Antibody variants against a Fur-family zinc uptake regulator

The target is a zinc uptake regulator of the Fur family from Micrococcales, and the binder is an antibody Fv. Every structure and binding outcome described here comes from computation, not from experiment.

Target sequence: MTTAVRRTRQQLAILEALTAREDFVAAQELHAAMGRDGHKVGLATVYRALQTFDEAGEVDSILTETGESLYRACRTPQHHHHLLCRECGTAVEIDGPVVEQWTETIAREHGFTEPTHTIEIYGRCSDCS

Starting design: VH: QVQLQESGPGLVKPSETLSLTCTVSGFPVNSYWQHWVRQAPGKGLEWLGVILHQGATFYNTPFTSRLTISVDTSKNQFSLKLSSVTAADTAVYYCAREKGAAYDHWGQGTLVTVSS VL: EIVLTQSPDFQSVTPKEKVTITCRASQSVEDYLHWYQQKPDQSPKLLIKHASELESGIPSRFSGSGSGTDFTLTINSLEAEDAATYYCQQTFELPLTFGQGTKLEIK

The two are predicted to dock like this:
Amino acid sequence: MTTAVRRTRQQLAILEALTAREDFVAAQELHAAMGRDGHKVGLATVYRALQTFDEAGEVDSILTETGESLYRACRTPQHHHHLLCRECGTAVEIDGPVVEQWTETIAREHGFTEPTHTIEIYGRCSDCS
Amino acid sequence: QVQLQESGPGLVKPSETLSLTCTVSGFPVNSYWQHWVRQAPGKGLEWLGVILHQGATFYNTPFTSRLTISVDTSKNQFSLKLSSVTAADTAVYYCAREKGAAYDHWGQGTLVTVSS
Amino acid sequence: EIVLTQSPDFQSVTPKEKVTITCRASQSVEDYLHWYQQKPDQSPKLLIKHASELESGIPSRFSGSGSGTDFTLTINSLEAEDAATYYCQQTFELPLTFGQGTKLEIK
Repeated sequence: MTTAVRRTRQQLAILEALTAREDFVAAQELHAAMGRDGHKVGLATVYRALQTFDEAGEVDSILTETGESLYRACRTPQHHHHLLCRECGTAVEIDGPVVEQWTETIAREHGFTEPTHTIEIYGRCSDCS
Repeated sequence: QVQLQESGPGLVKPSETLSLTCTVSGFPVNSYWQHWVRQAPGKGLEWLGVILHQGATFYNTPFTSRLTISVDTSKNQFSLKLSSVTAADTAVYYCAREKGAAYDHWGQGTLVTVSS
Repeated sequence: EIVLTQSPDFQSVTPKEKVTITCRASQSVEDYLHWYQQKPDQSPKLLIKHASELESGIPSRFSGSGSGTDFTLTINSLEAEDAATYYCQQTFELPLTFGQGTKLEIK
């Protein structure tokens, strides 16, 4: 049986606005952009929707060094990591099966099960160097 | 002037695919969300699905395995295909434009009859 | 799925009278509730959007009210041309749904 995922029209509009972008964006900036495009959506609704999408794996999220969450629509359904520019915020998606194997191997070697991880790489991109 | 117009065969045999096209004018087809709605004779309105600005589609639950909505921006059209039809799919089919969550323009509707 | 229940299903009315049609949602739809008029052999026509906003070109005798779960369409002096079937629609949550319709006829 398919478990029907409940979706509001506001959730569809938020996901579409996010998918139309190439960058990682904060909830406040996404909300402002949607307002400029004529959407009637509250900031709290945008924030909750992004959280819901993140929990469902429909968006990628990253945490900036200042503690702000940024979001982008997922390019693939697989778990992946990012290389982030400290200066301009440019993000490069990296596919790291070696990292996945290493984390599983380390967990198994120490008797852990069901490991999870969060890995992001920070640096300066060529435009900022 | 904003206008939507449905076109396609009025008679479809059971088990075959119902195929309709909505031609829009007065606006680019990808600048609004576009919906399909149907109405069986003497019955109420039933939402079938929507296609969004970037081409993502969402369908009403009973139709998820049989319904395809698509868009052709070069012809300013969007289309409906409903496979494996039965007599229960006999209805007037409407295309509609969504503006501000409401349907501000509808096509004239086209009756599709499913019969041997 | 959000069910919209209209009342009454049918009403025979005298011109110049006030007519009230209700729409009840099985859960809150906030103000994402719209009203359409459908005359015989015609496509639906938008009357009221977002519960109470009169669509451009619609006579001011039509008004809408409500929020959440209980909504009302009012025709404040019925004209003969208002004989039609009226539908409410929610666009708060997928799947989008319509009420079963209310048919108004002129006595």

Residues are numbered sequentially along each chain, not by an antibody scheme. Binder residues carry the label VH or VL, and unlabelled residues belong to the target.

The starting design sits on a helix near the target's N-terminus and on the loop leading into it. VH Trp33 lies across Arg9, Leu12 and Ala13 of the helix and hydrogen-bonds to Glu16, around which VH Leu52, VH His53 and VH Gln54 gather. VH Glu98 forms a salt bridge with Arg9. CDR-L3 follows the loop, making backbone hydrogen bonds to Arg7 and Arg9 and a salt bridge from VL Glu93 to Arg6. VL Tyr32 and VL Glu53 reach Lys40.

Candidate 1. The mutation is VH His53→Arg in CDR-H2, where the histidine rests against Glu16 and hydrogen-bonds to it through both side chain and backbone. Predicted binding is stronger, and this candidate becomes the current lead. Arginine keeps the packing and the backbone bond and adds a salt bridge to Glu16. A dependable positive charge probably suits that carboxylate better than a mostly neutral histidine does. Elsewhere, packing is gained on Arg7, Arg9 and Leu12, while the links to Lys40 and a contact with Thr8 disappear.

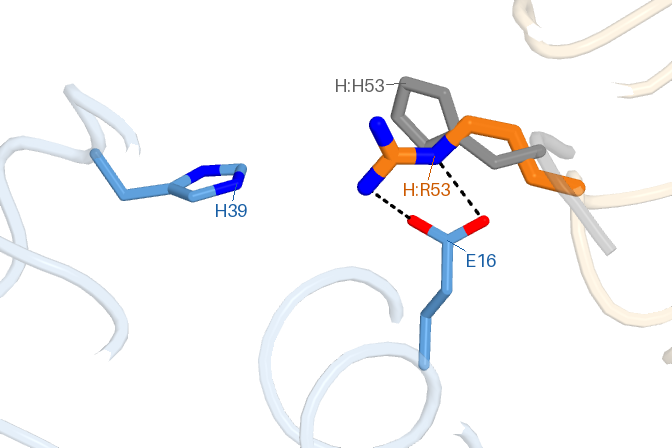
VH His53→Arg near target Glu16 and His39, with the old side chain in gray, the new one in orange and target residues in blue. Here and below, any dashes link polar atoms that lie close in one sampled model; some don't hold up in repeat predictions, and the text doesn't count them.

Candidate 2. VH Arg53→Pro is paired with VL Leu94→Ile. The arginine engages Glu16, while the CDR-L3 leucine touches Arg7 and Leu12 and shares a backbone hydrogen bond with Arg7. The pair ranks far worse than the current lead and is dropped. No reliable bound structure emerges. Proline has neither a charge nor a backbone NH to offer Glu16, which makes it a plausible cause, although the branching of isoleucine could also disturb CDR-L3.

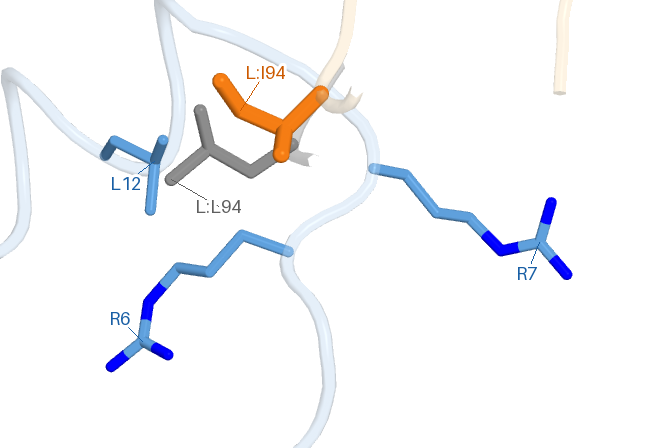
VL Leu94→Ile beside target Arg6, Arg7 and Leu12.

Candidate 3. VL Phe92→Tyr adds a hydroxyl to a CDR-L3 residue that holds Arg9 backbone to backbone. The ranking is essentially unchanged, so the current lead stays. Tyrosine makes the same hydrogen bond, and elsewhere VH Phe58 loses touch with Arg7. A contact made by the main chain is presumably indifferent to a small change on the ring.

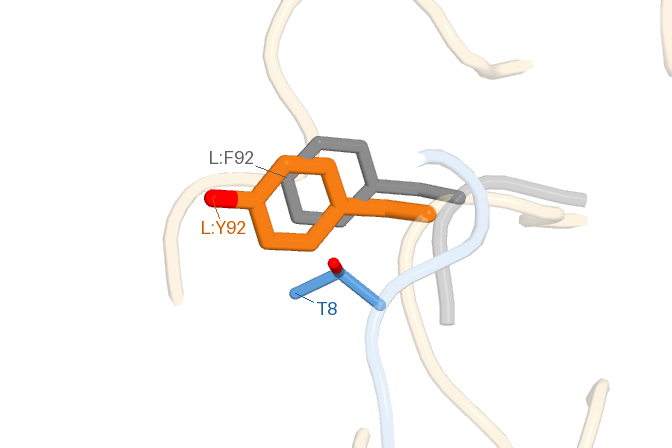
VL Phe92→Tyr beside target Thr8.

Candidate 4. This candidate combines VH Trp33→Lys, VH Gln54→Trp and VL Tyr32→His. In the current lead, the CDR-H1 tryptophan covers the helix from Arg9 to Glu16, the glutamine meets Thr19 and Ala20, and the CDR-L1 tyrosine leans on Arg9. The combination is strongly disfavored by the calculation and is not kept. The antibody cannot be placed with confidence. Trading a broad ring for a positive charge near Arg9 is likely costly, but the three effects cannot be separated.

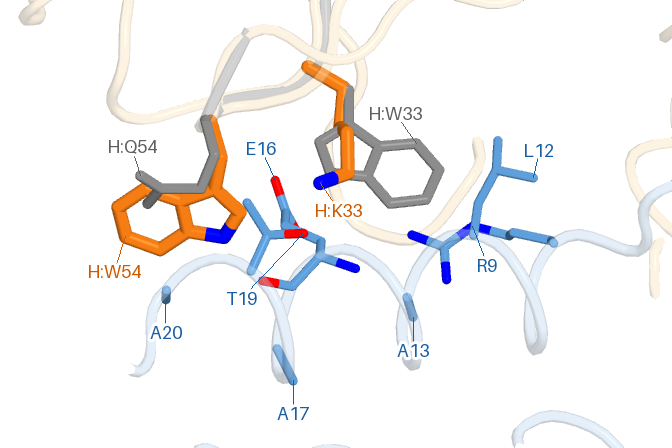
VH Gln54→Trp and VH Trp33→Lys, laid onto the earlier design's pose, with target Arg9, Leu12, Glu16, Thr19 and Ala20.

Candidate 5. VH Phe58→Glu comes with VH Glu98→Asp. The CDR-H2 phenylalanine lies against Arg7 and Leu12, and the CDR-H3 glutamate pairs with Arg9. This candidate is predicted to bind better, and both mutations enter the current lead. VH Glu58 forms a salt bridge with Arg7 while still touching Leu12, and VH Asp98 preserves the bridge to Arg9 with a shorter side chain. VL Phe92 regains Thr8, though VL Glu93 loses its bridge to Arg6. Acidic groups plausibly suit this arginine-rich stretch, but either mutation could account for the gain.

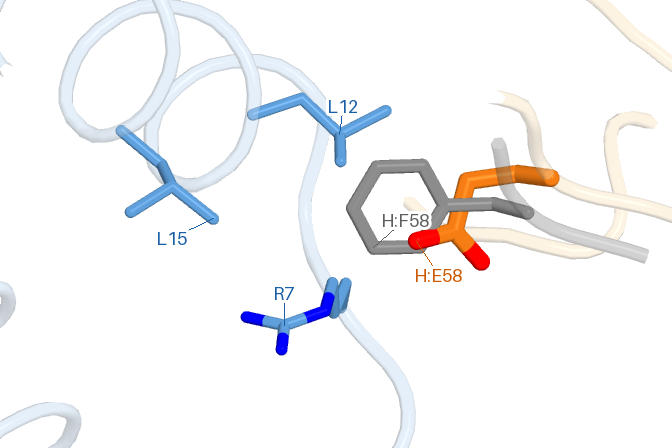
VH Phe58→Glu among target Arg7, Leu12 and Leu15.

Candidate 6. The mutations are VH Gln54→Val, at a residue now touching Ala20, and VH Ala101→Gly, at a CDR-H3 residue resting on Arg9. Predicted binding is about the same, and neither is adopted here. Valine fits against Glu16, Thr19 and Ala20, whereas glycine only grazes Arg9. A hydrogen bond from VL Tyr32 to Gln10 is lost, as is the contact of VL Phe92 with Thr8. Gains and losses may cancel, or both mutations may matter little.

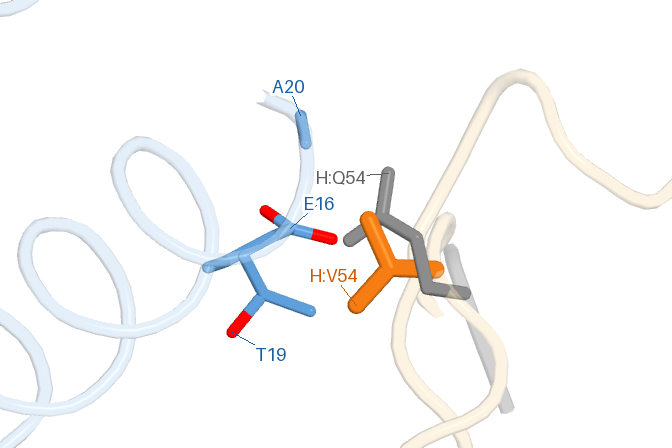
VH Gln54→Val facing target Glu16, Thr19 and Ala20.

Candidate 7. VH Trp33→Ile and VH Leu52→Arg alter neighbors on the helix face. Both old residues contact Glu16, and the tryptophan also covers Arg9, Leu12 and Ala13. Together the mutations are predicted to weaken binding greatly, and the current lead stands. There is no dependable model of this complex. Isoleucine is hydrophobic but lacks the reach and hydrogen-bond donor of tryptophan, and the added arginine may crowd a site that VH Arg53 already serves.

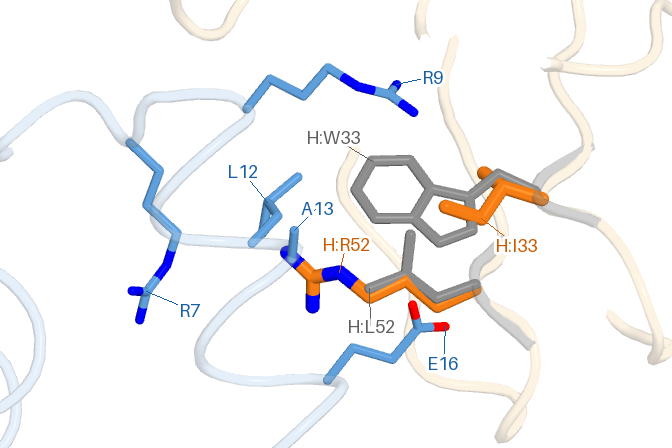
VH Leu52→Arg and VH Trp33→Ile, superimposed on the earlier design's pose, with target Arg7, Arg9, Leu12, Ala13 and Glu16.

Candidate 8. VH Trp33→Gln changes the same helix-covering residue, and VL Pro95→Trp replaces a CDR-L3 proline that touches Arg6. The candidate ranks far worse and is set aside. Its binding geometry is too uncertain to read. Glutamine can donate a hydrogen bond but offers little nonpolar surface, and removing the proline may reshape the loop that pairs with the target backbone.

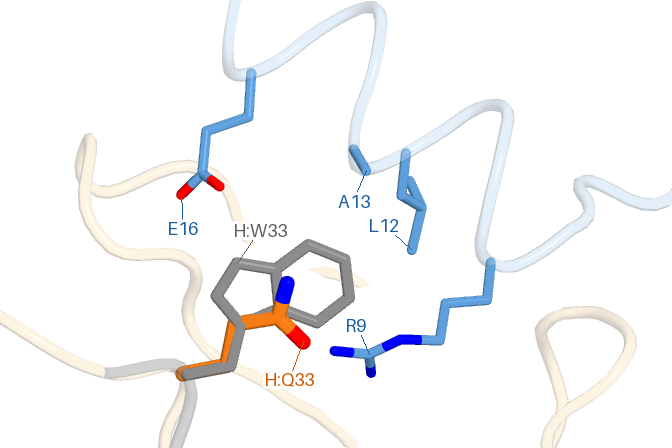
VH Trp33→Gln, placed in the earlier design's pose, with target Arg9, Leu12, Ala13 and Glu16.

Candidate 9. CDR-H2 receives VH Gln54→Val, VH Ala56→Leu and VH Glu58→Phe. Beforehand, the glutamine touches Ala20, the alanine has no consistent partner, and the glutamate bridges to Arg7 and contacts Leu12. The calculation favors this set, which becomes the current lead. Valine meets Glu16, Thr19 and Ala20, leucine reaches Leu15 and Thr19, and the restored phenylalanine lies on Arg7 and Leu12. VL Glu93 recovers its bridge to Arg6, while VL Tyr32 loses its bond to Gln10. Wider nonpolar coverage of the helix is the likely benefit, though no single mutation can take the credit.

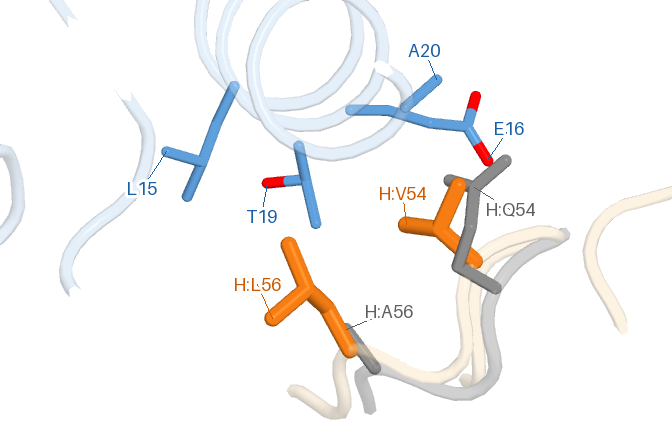
VH Gln54→Val and VH Ala56→Leu along target Leu15, Glu16, Thr19 and Ala20.

Candidate 10. VH Thr57→Ala, VH Gly100→Glu and VL Leu96→Phe fall at the margins of the interface. The threonine and leucine make no lasting target contact, and the glycine just brushes Arg9. The candidate ranks level with the current lead, which is retained. Alanine stays clear of the target, glutamate scarcely reaches Arg9, and phenylalanine only skims Leu12. An acid near an arginine apparently adds little when no salt bridge forms.

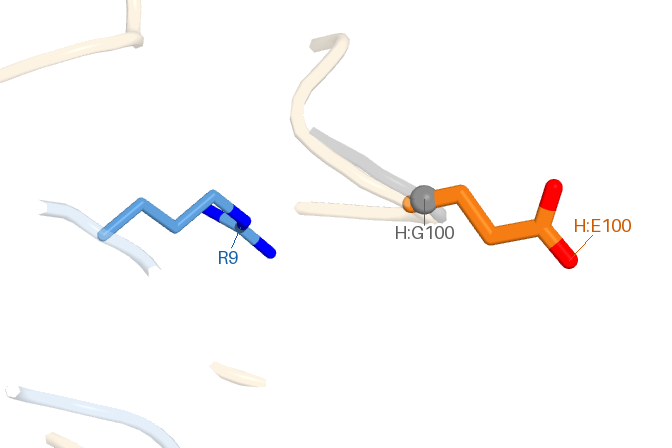
VH Gly100→Glu near target Arg9.

Candidate 11. VH Trp33→Phe shrinks the ring that spans the helix and bonds to Glu16, while VH Ala101→Tyr enlarges a side chain resting on Arg9. Predicted binding is much weaker, so neither is kept. Phenylalanine still touches Arg9, Leu12 and Glu16 but gives up Ala13 and the hydrogen bond. The new tyrosine contacts Arg9, and VL Tyr32 no longer does. An aromatic ring alone may be insufficient at VH position 33, although crowding around Arg9 could also contribute.

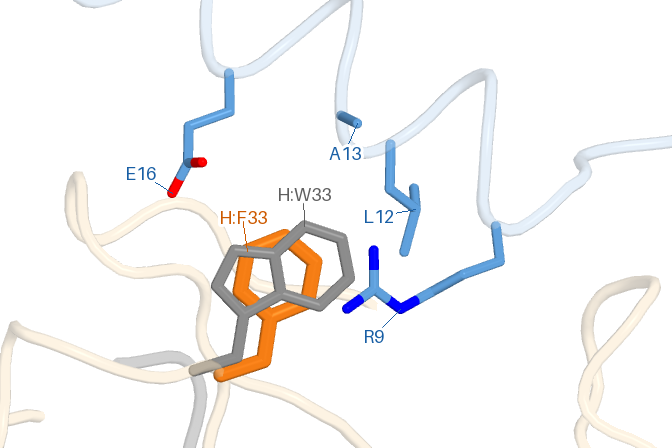
VH Trp33→Phe over target Arg9, Leu12, Ala13 and Glu16.

Candidate 12. VH Trp33→Glu is made alone, replacing the ring that lies on Arg9, Leu12, Ala13 and Glu16. This candidate is predicted to bind far worse, and the tryptophan stays. Glutamate gains a salt bridge to Arg9, but it loses the packing and hydrogen bond and puts a negative charge close to Glu16. Here the loss traces to one position, and it suggests that a new ion pair cannot replace the broad fit of the indole ring.

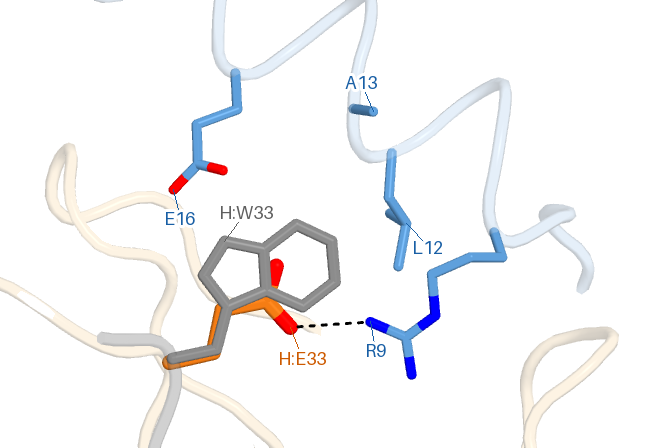
VH Trp33→Glu with target Arg9, Leu12, Ala13 and Glu16.

Candidate 13. VH Phe58→Trp enlarges the ring on Arg7 and Leu12, and VH Asp98→Arg reverses the charge paired with Arg9. The pair is heavily disfavored by the calculation, leaving the current lead in place. No trustworthy arrangement of the complex is found. Repulsion between the new arginine and Arg9 is a natural explanation, but the bulkier ring may share the blame.

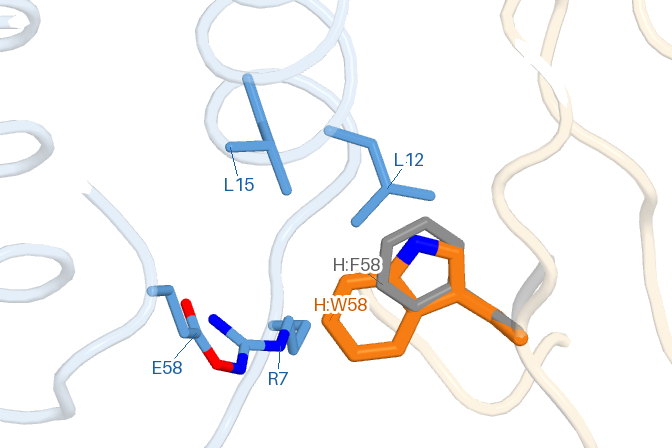
VH Phe58→Trp, laid onto the earlier design's pose, near target Arg7, Leu12 and Leu15.

Candidate 14. VH Trp33→Met is joined by VH Phe58→Leu and VL Leu94→Met. The tryptophan spans Arg9 to Glu16, and the other two residues each contact Arg7 and Leu12. The set ranks far worse and is not carried forward. VH Met33 makes only glancing contact with Arg9 and Glu16, and VH Leu58 keeps Arg7 but loses Leu12. VL Met94 preserves the leucine's contacts, so the loss probably arises on the VH side, where smaller side chains cover less of the helix.

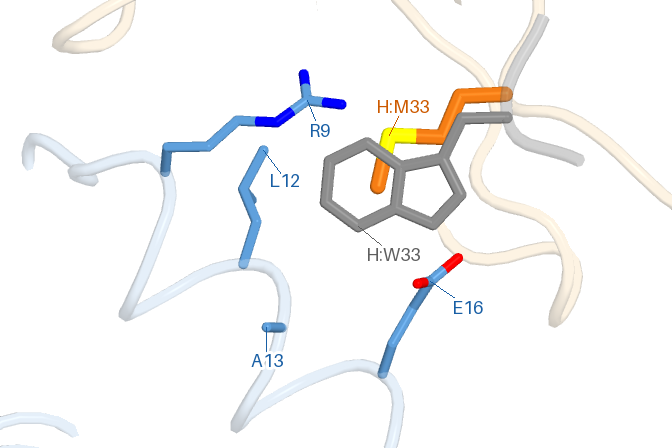
VH Trp33→Met beside target Arg9, Leu12, Ala13 and Glu16.

The best design overall is candidate 9, which differs from the start by VH His53→Arg, VH Gln54→Val, VH Ala56→Leu and VH Glu98→Asp. It ranks far better than the starting design, and its interface is predicted with moderate confidence.

Final design: VH: QVQLQESGPGLVKPSETLSLTCTVSGFPVNSYWQHWVRQAPGKGLEWLGVILRVGLTFYNTPFTSRLTISVDTSKNQFSLKLSSVTAADTAVYYCARDKGAAYDHWGQGTLVTVSS VL: EIVLTQSPDFQSVTPKEKVTITCRASQSVEDYLHWYQQKPDQSPKLLIKHASELESGIPSRFSGSGSGTDFTLTINSLEAEDAATYYCQQTFELPLTFGQGTKLEIK

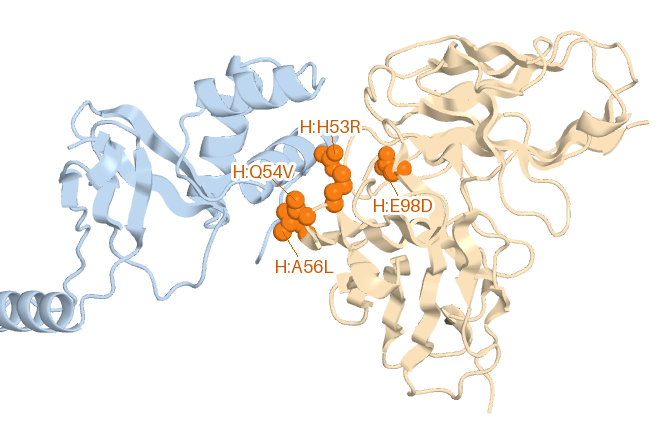
The whole final complex, with the target in pale blue, the binder in pale orange and side chains that differ from the start as orange spheres.

Against this target, the predictions favor a binder that covers the helix and complements the charges along it. Tryptophan at VH position 33 is central, supplying both broad packing and a hydrogen bond to Glu16. Every candidate lacking it ranks far worse, though only one tests its replacement alone. Around it, the predictions favor arginine at VH position 53 for Glu16 and an acid at VH position 98 for Arg9. Valine, leucine and phenylalanine at VH positions 54, 56 and 58 are favored as a group, and glutamate is also accommodated at the last of these. VL positions 92 and 94 hold the target through their backbones, with an acid between them facing Arg6.

The calculations argue against shrinking or charging VH Trp33. Less directly, because these changes come with others, they also warn against a positive charge opposite Arg9, proline at VH position 53, and added bulk at VH positions 52 and 101 or VL position 95.